# Varying a minibinder against bacterial adenine phosphoribosyltransferase

The starting design was a 71-residue minibinder, two helices joined by a loop, set against bacterial adenine phosphoribosyltransferase, a purine salvage enzyme.

Target: MDPRVDLIRSRIRDVADFPKPGILFRDITPLLSDGVAFRTAIDLLAEQARPLAPEVIVGIESRGFLFGAPLATALGIGFVPVRKPGKLPHATTREEYDLEYGTDAVEMHSDALSHGTRVLVVDDVIATGGTARATCKLVKRLGGEIVGAAFLIELTFLDGGAKLAPIPTIALVRY

Starting design: GRLARLKRKEKRLFKLVENLAMRLERIATWGGDDLDDEEKEEKIDYYYAMFTKAKAEYDKVKAQVEELENQ

In silico complex, binder last:
Amino acid sequence: MDPRVDLIRSRIRDVADFPKPGILFRDITPLLSDGVAFRTAIDLLAEQARPLAPEVIVGIESRGFLFGAPLATALGIGFVPVRKPGKLPHATTREEYDLEYGTDAVEMHSDALSHGTRVLVVDDVIATGGTARATCKLVKRLGGEIVGAAFLIELTFLDGGAKLAPIPTIALVRY
Amino acid sequence: GRLARLKRKEKRLFKLVENLAMRLERIATWGGDDLDDEEKEEKIDYYYAMFTKAKAEYDKVKAQVEELENQ
């Protein structure tokens, strides 16, 4: 049992029946507002990411920015956002993917990566892995090399890690 | 057999329920920031209807699996 993980988990608040009855919302704002806990999360992500030798963090909108940008700073490397279609100015490349009930898409700037750039993909939560997998495909289309994916939270019962295999997956808190 | 089919259905429904819950959470919070209040409410109502339907079917199948496992 890692006391750093215990601290981080203790700042993730369970909110029952939000936004509707029967939904359990895991609120990360107590973590974000606690400077010690937040720094601990970034430092632990950096510790686990450093052996993967990433050159750029690709963060997924919007909560992935909250971890991806500080992580990039902690590692001394750059940050590239991935957003919903239509949100980025300038030329973009888009990747669409299927959902159970419809489709979704992500974009990044077409000039964001050089060929062979070592990329760590970052989001706050991995669930089914669909968004993360789509982001990995987008990075590869732009010439990047996926060296890993990192998350604050993994919902293990949704098997998202398997969808990303064989890409190494980092998660600080597992449910 | 029938138990094996029900267990596969139970697993599929569990994933669907949890995925819909995640989508609702995203829309209600940070993932819905570019929606006005009416658009947000419409999307929440849409996915919540799917969630309640999937949850009811999940509960039903889960009870059937438990019944067979306790024979």

The binder's first helix ran from target Phe157 and Leu158, past Glu100 and Tyr101, to Phe25 and Arg63. Its connecting loop placed Trp30 against target Arg63 and Leu66, while its second helix lay along the target loop from Lys20 to Ile23. Every judgment of binding here comes from a prediction of the interface, and the structures too were computed, not measured. Each mutant was built on and compared with the best design so far, called the reference.

## F14E/R23N

On the first helix, Phe14 rested against target Phe157, while Arg23 touched target Leu99 and formed a salt bridge with Asp104. Predicted binding was weaker after the two changes. The mutant could not be placed reliably on the target, so no contacts explain the loss.

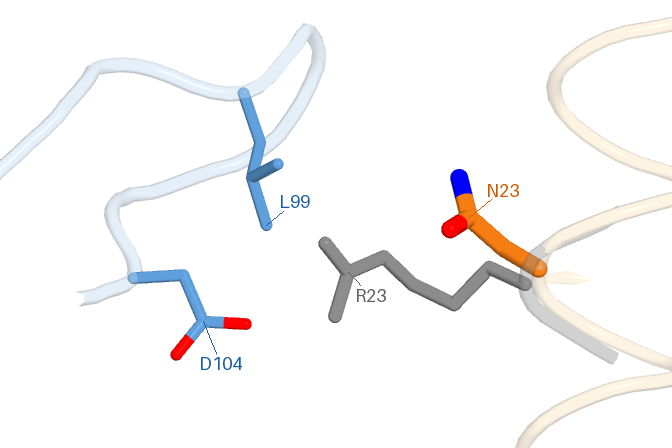
R23N near target Leu99 and Asp104, with the old side chain gray, the new one orange and target residues blue. Throughout, dashed lines are the polar contacts of just the one model drawn; a bond that most other predictions lack is treated as absent in the text.

## F51W

Phe51, on the second helix, lay against target Gly22 and Ile23. Tryptophan came out ahead in the prediction and was carried forward. It met the same residues, and its broader ring probably covered more of the backbone exposed at the glycine.

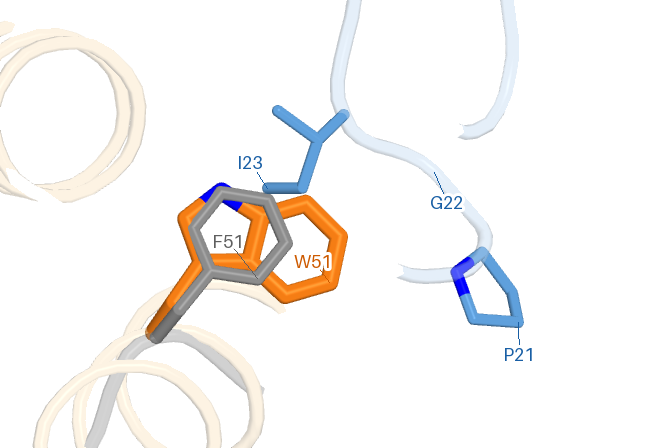
F51W beside target Pro21, Gly22 and Ile23.

## E18V/L24I

In the first helix, Glu18 leaned on target Phe157, and Leu24 on target Pro19 and Ile23. The paired changes were computed to be favorable and joined the reference. Val18 contacted target Leu158, while Ile24 kept only Pro19. Valine plausibly suited the greasy patch better than a carboxylate did, though neither change was tested alone.

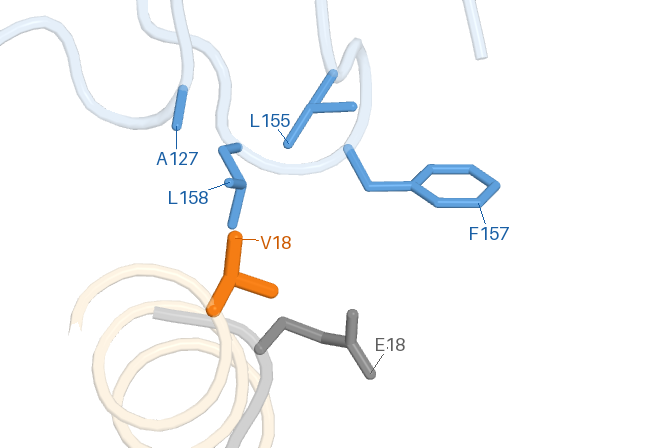
E18V among target Ala127, Leu155, Phe157 and Leu158.

## K11F

Lys11, early in the first helix, formed a salt bridge with target Asp159. Phenylalanine left predicted binding about the same and was not adopted here. The ring settled on target Leu158, and binder Arg23 gained a hydrogen bond to target Tyr101. These gains may simply have offset the lost charge pair.

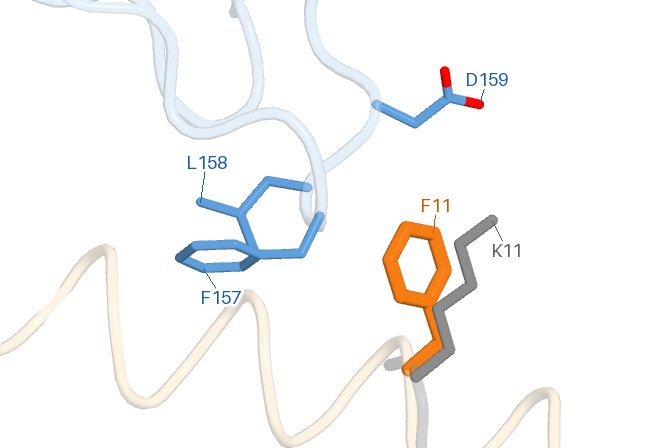
K11F near target Phe157, Leu158 and Asp159.

## F14L/N19S

Phe14 touched target Phe157 and Leu158, and Asn19, midway along the same helix, touched target Thr128. Predicted binding was stronger, making this mutant the reference. Leu14 kept both hydrophobic partners, while Ser19 hydrogen-bonded to target Glu100 and lay against Tyr101. That bond is a plausible contributor, but the leucine's share cannot be separated out.

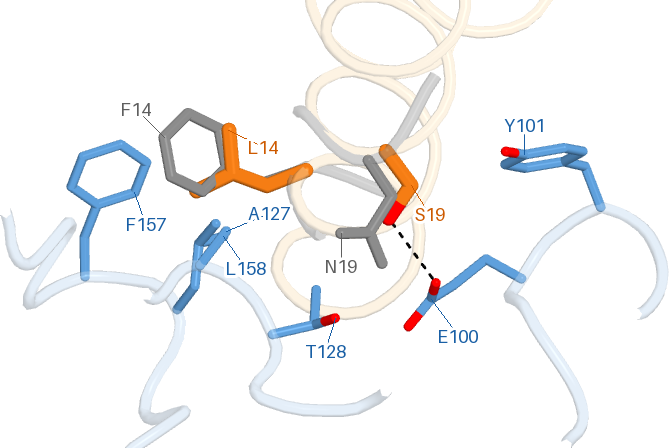
F14L/N19S with target Glu100, Tyr101, Thr128, Phe157 and Leu158.

## L16K/L20G/A28M

Along the first helix, Leu16 contacted target Glu100 and Tyr101, Leu20 shared that tyrosine, and Ala28 faced target Phe18 and Pro19. The combination was predicted to impair binding and was dropped.

Lys16 stayed on Glu100 and made a backbone hydrogen bond to Tyr101, which Gly20 hardly reached. Met28 added target Phe25, but among other shifts, binder Thr29 left target Phe18 and binder Ala21 left target Ile23. Glycine may have cost both packing and helix stability, and methionine may have crowded its neighbors.

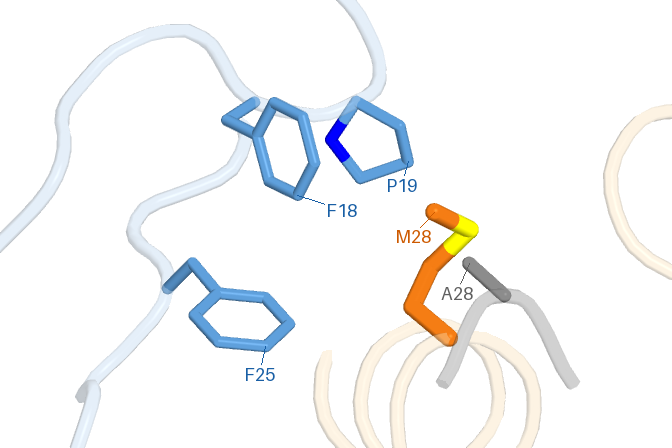
A28M against target Phe18, Pro19 and Phe25.

## M22D/A28L

Met22, in the first helix, covered target Val125 and Ala127, while Ala28 sat by target Phe18 and Pro19. This mutant came out behind in the prediction. Asp22 only grazed Ala127, suggesting that a short, charged side chain could not fill the nonpolar site. Leu28 reached target Phe25, and despite gains elsewhere, binder Thr29 and Ala21 lost the same contacts as with Met28, again hinting at crowding.

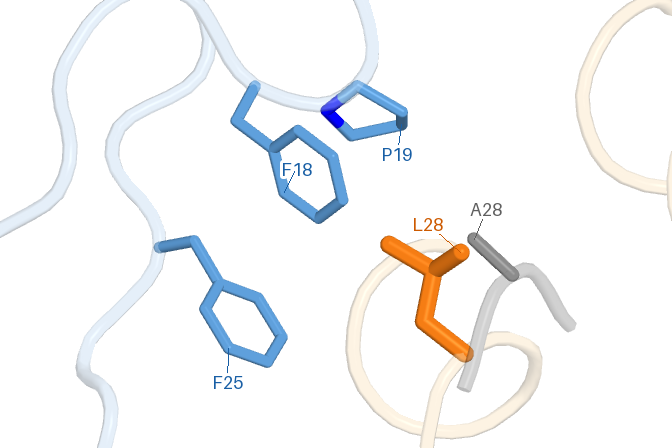
A28L against target Phe18, Pro19 and Phe25.

## E25F/I44T

Glu25, late in the first helix, touched target Phe25 and paired with target Arg63. Ile44, on the second helix, rested on target Lys20. Predicted binding was far weaker. The new ring met target Phe25 and Arg63, and Thr44 stayed on Lys20, but binder Ala28 lost target Phe18 and binder Thr29 lost target Phe25. Adding bulk while removing the arginine's acidic partner was a likely cause, although Thr44 may have contributed.

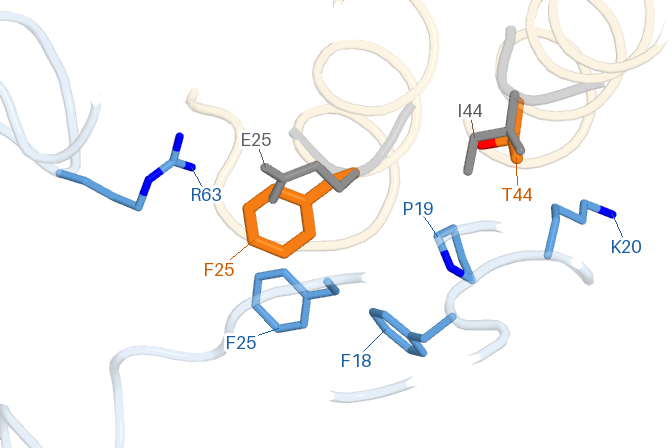
E25F/I44T with target Phe18, Pro19, Lys20, Phe25 and Arg63.

## A21L/Y48E

Ala21 of the first helix faced target Ile23. Tyr48 of the second spanned target Lys20, Pro21 and Ile23 and hydrogen-bonded to the proline's backbone. Replacing both was computed to be highly unfavorable. Leu21 still touched Ile23, whereas Glu48 held only Lys20, now with a salt bridge. An exposed charge pair was probably a poor substitute for the tyrosine's ring and hydroxyl, and leucine may also have been too large.

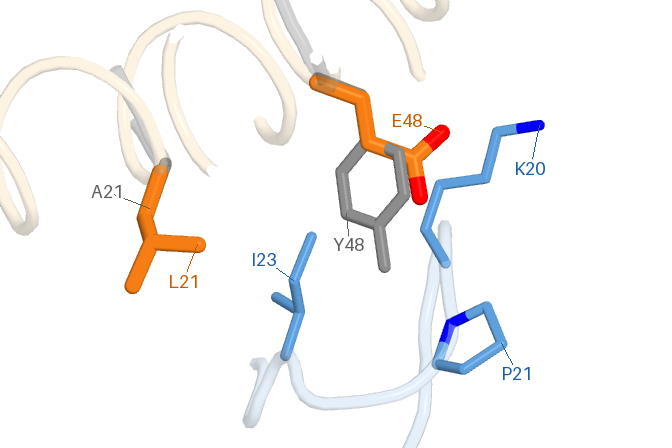
A21L/Y48E beside target Lys20, Pro21 and Ile23.

## Y47F

Tyr47 reached from the second helix to target Tyr101. Removing its hydroxyl made little difference to predicted binding, and the reference stood. Phe47 made the same contact, so the hydroxyl appeared dispensable.

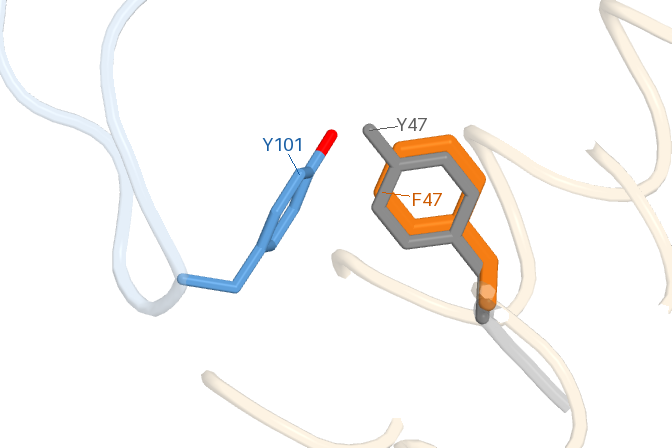
Y47F next to target Tyr101.

## L16K/A21I/T29I

Leu16 lay on target Glu100 and Tyr101, Ala21 on target Ile23, and the loop residue Thr29 on target Phe18 and Phe25. The prediction put this mutant behind the reference. Each new side chain kept its partners, but binder Ala28 lost target Phe18, and binder Arg26 paired with target Asp104 while nearing the like-charged Lys84. The larger residues may have nudged the binder, though the contacts single out no cause.

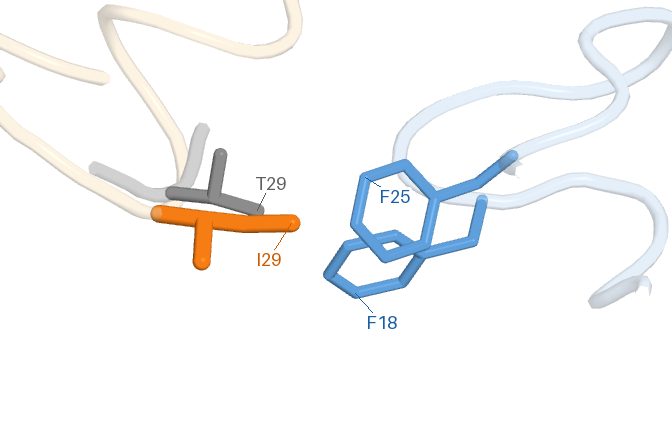
T29I beside target Phe18 and Phe25.

## L16P/E25A

Leu16 bordered target Glu100 and Tyr101, and Glu25 engaged target Phe25 and Arg63. Together, these changes were predicted to impair binding. Pro16 kept only Glu100, and Ala25 only Phe25. Proline probably strained the helix, since it cannot donate a backbone hydrogen bond, and losing the salt bridge to Arg63 may have added to the cost.

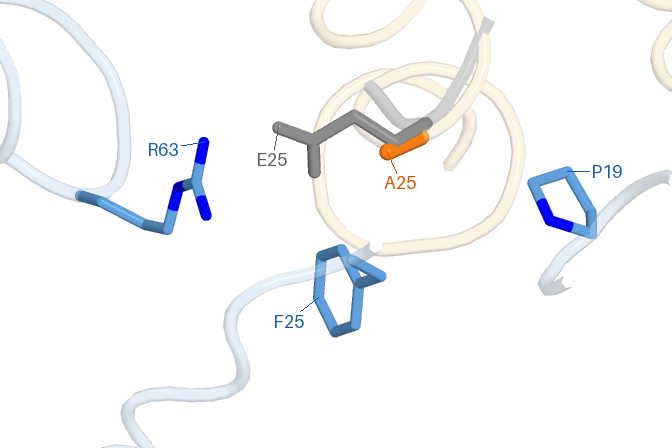
E25A near target Pro19, Phe25 and Arg63.

## L16R

Here Leu16, next to target Glu100 and Tyr101, was changed alone. The mutant drew level in the prediction and was not kept. Arg16 touched only Glu100, without a salt bridge. This tolerance suggests that the two Lys16 mutants suffered mainly from their other changes.

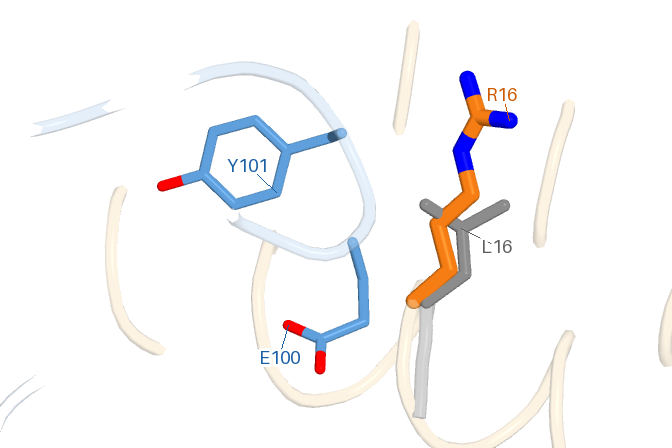
L16R beside target Glu100 and Tyr101.

## L14M/W30D/M50W

Leu14 contacted target Phe157 and Leu158, and the loop's Trp30 nestled against target Leu32, Arg63 and Leu66. Met50, on the second helix, touched target Tyr101. Predicted binding was essentially unchanged, so the reference remained.

Met14 and Trp50 preserved their contacts, but Asp30 merely brushed target Ser62, and binder Arg23 lost its salt bridge to target Asp104. Either Trp30 mattered less than its contacts implied, or the other changes compensated.

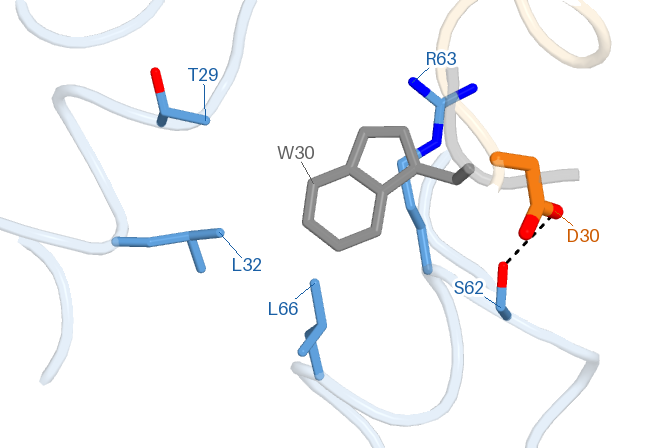
W30D with target Thr29, Leu32, Ser62, Arg63 and Leu66.

## K11W

Lys11, still paired with target Asp159, became tryptophan. The change was computed to be neutral and was set aside. Trp11 spread over target Phe157, Leu158 and Asp159, apparently trading a salt bridge for packing of similar worth, as phenylalanine had.

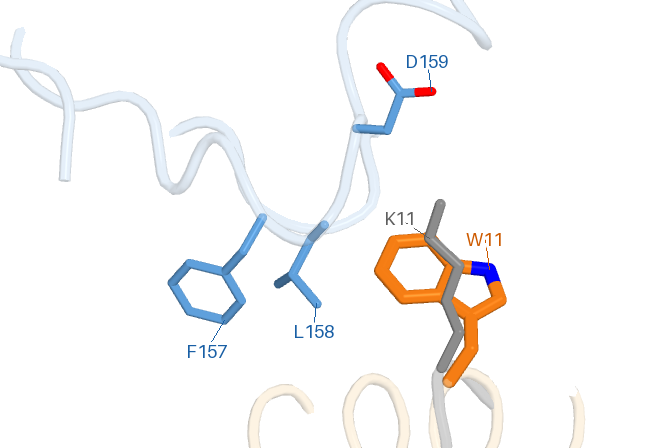
K11W near target Phe157, Leu158 and Asp159.

## S19L/L20F

Ser19 hydrogen-bonded to target Glu100 and, with Leu20, flanked target Tyr101. Enlarging both weakened predicted binding. Leu19 touched target Glu100 and Thr128 but could not make the hydrogen bond. Phe20 stayed on the tyrosine, while binder Leu16 slipped off it and binder Ala21 left target Ile23. The extra volume may have held the helix away.

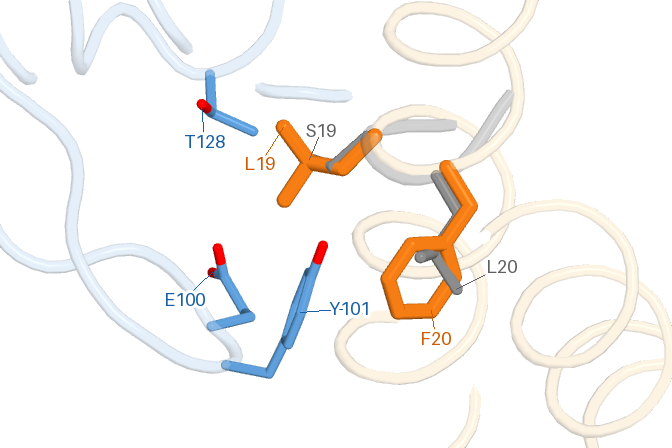
S19L/L20F with target Glu100, Tyr101 and Thr128.

## L20N/I24L/Y47M

Leu20 and Tyr47 approached target Tyr101 from different helices, and Ile24 touched target Pro19. This set was computed to be unfavorable. Leu24 regained target Ile23, but neither Asn20 nor Met47 held a lasting contact, and binder Ser19 and Arg23 also lost their packing against Tyr101. Uncovering that ring seems the likeliest explanation.

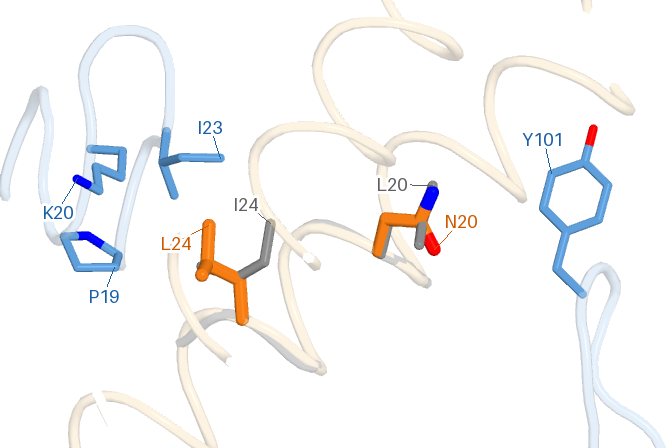
L20N/I24L with target Pro19, Lys20, Ile23 and Tyr101.

## K11F/E25T/R26D

Lys11 paired with target Asp159, and Glu25 touched target Phe25 and paired with Arg63. Binder Arg26, near the end of the first helix, only skimmed that same arginine. The three changes were predicted to improve binding and were kept.

Phe11 lay on target Leu158, Thr25 retained target Phe25, and Asp26 took over the salt bridge to Arg63. Binder Ile44 also gained target Pro19. Since K11F alone had been neutral, the benefit probably involved positions 25 and 26, where the target arginine kept an acidic partner and lost a positive neighbor.

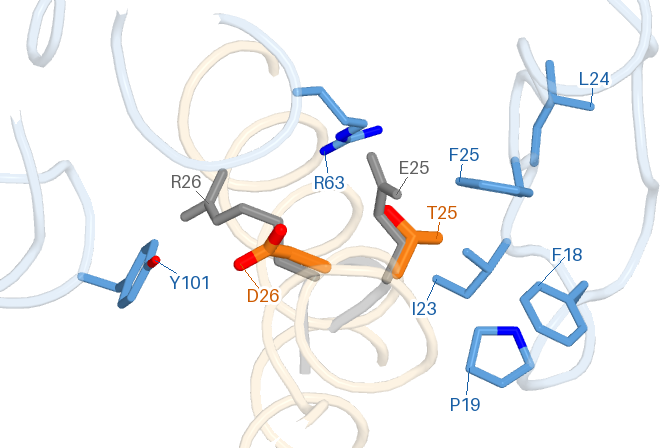
E25T/R26D with target Phe18, Pro19, Phe25, Arg63 and Tyr101.

## K11F/F14L/E18V/N19S/L24I/E25T/R26D/F51W

That last mutant was the best overall. It came out far ahead of the starting design in the prediction, with a confidently modelled interface.

Final design: GRLARLKRKEFRLLKLVVSLAMRITDIATWGGDDLDDEEKEEKIDYYYAMWTKAKAEYDKVKAQVEELENQ

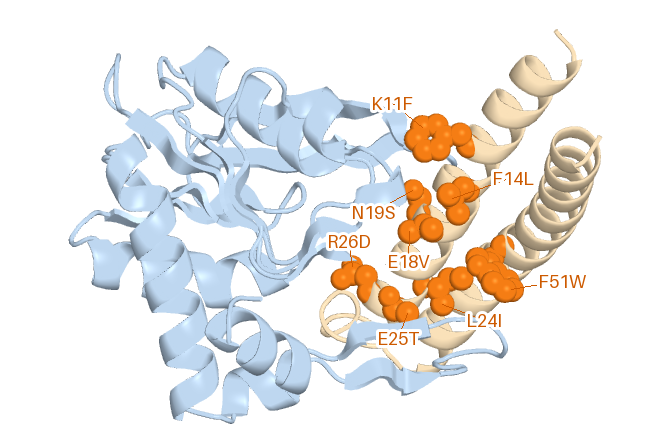
The final complex, with the target pale blue, the binder pale orange and side chains that differ from the start as orange spheres.

## What this target wants from a binder

Along the first helix, the predictions favored nonpolar Leu14 and Val18 at the target's Phe157–Leu158 patch, and Met22 over target Val125 and Ala127. They preferred a small hydrogen-bond donor at binder position 19 for target Glu100, with Leu20 and an aromatic ring at position 47 around target Tyr101. Target Arg63 was best served by an acid at binder position 26, beside a compact Thr25.

At the target's Phe18–Ile23 loop, the predictions favored alanines at binder positions 21 and 28, Ile24 between them, and Tyr48 and Trp51 from the second helix. Only F51W gave a predicted gain by itself, so the other preferences are inferred from combinations. Position 11 tolerated aromatic rings, and position 16 tolerated arginine.

The patterns to avoid, as far as the predictions showed, were bulk at positions 19, 21, 25 and 28, proline or glycine within the first helix, acids at positions 14, 22 and 48, and leaving target Arg63 without an acidic partner.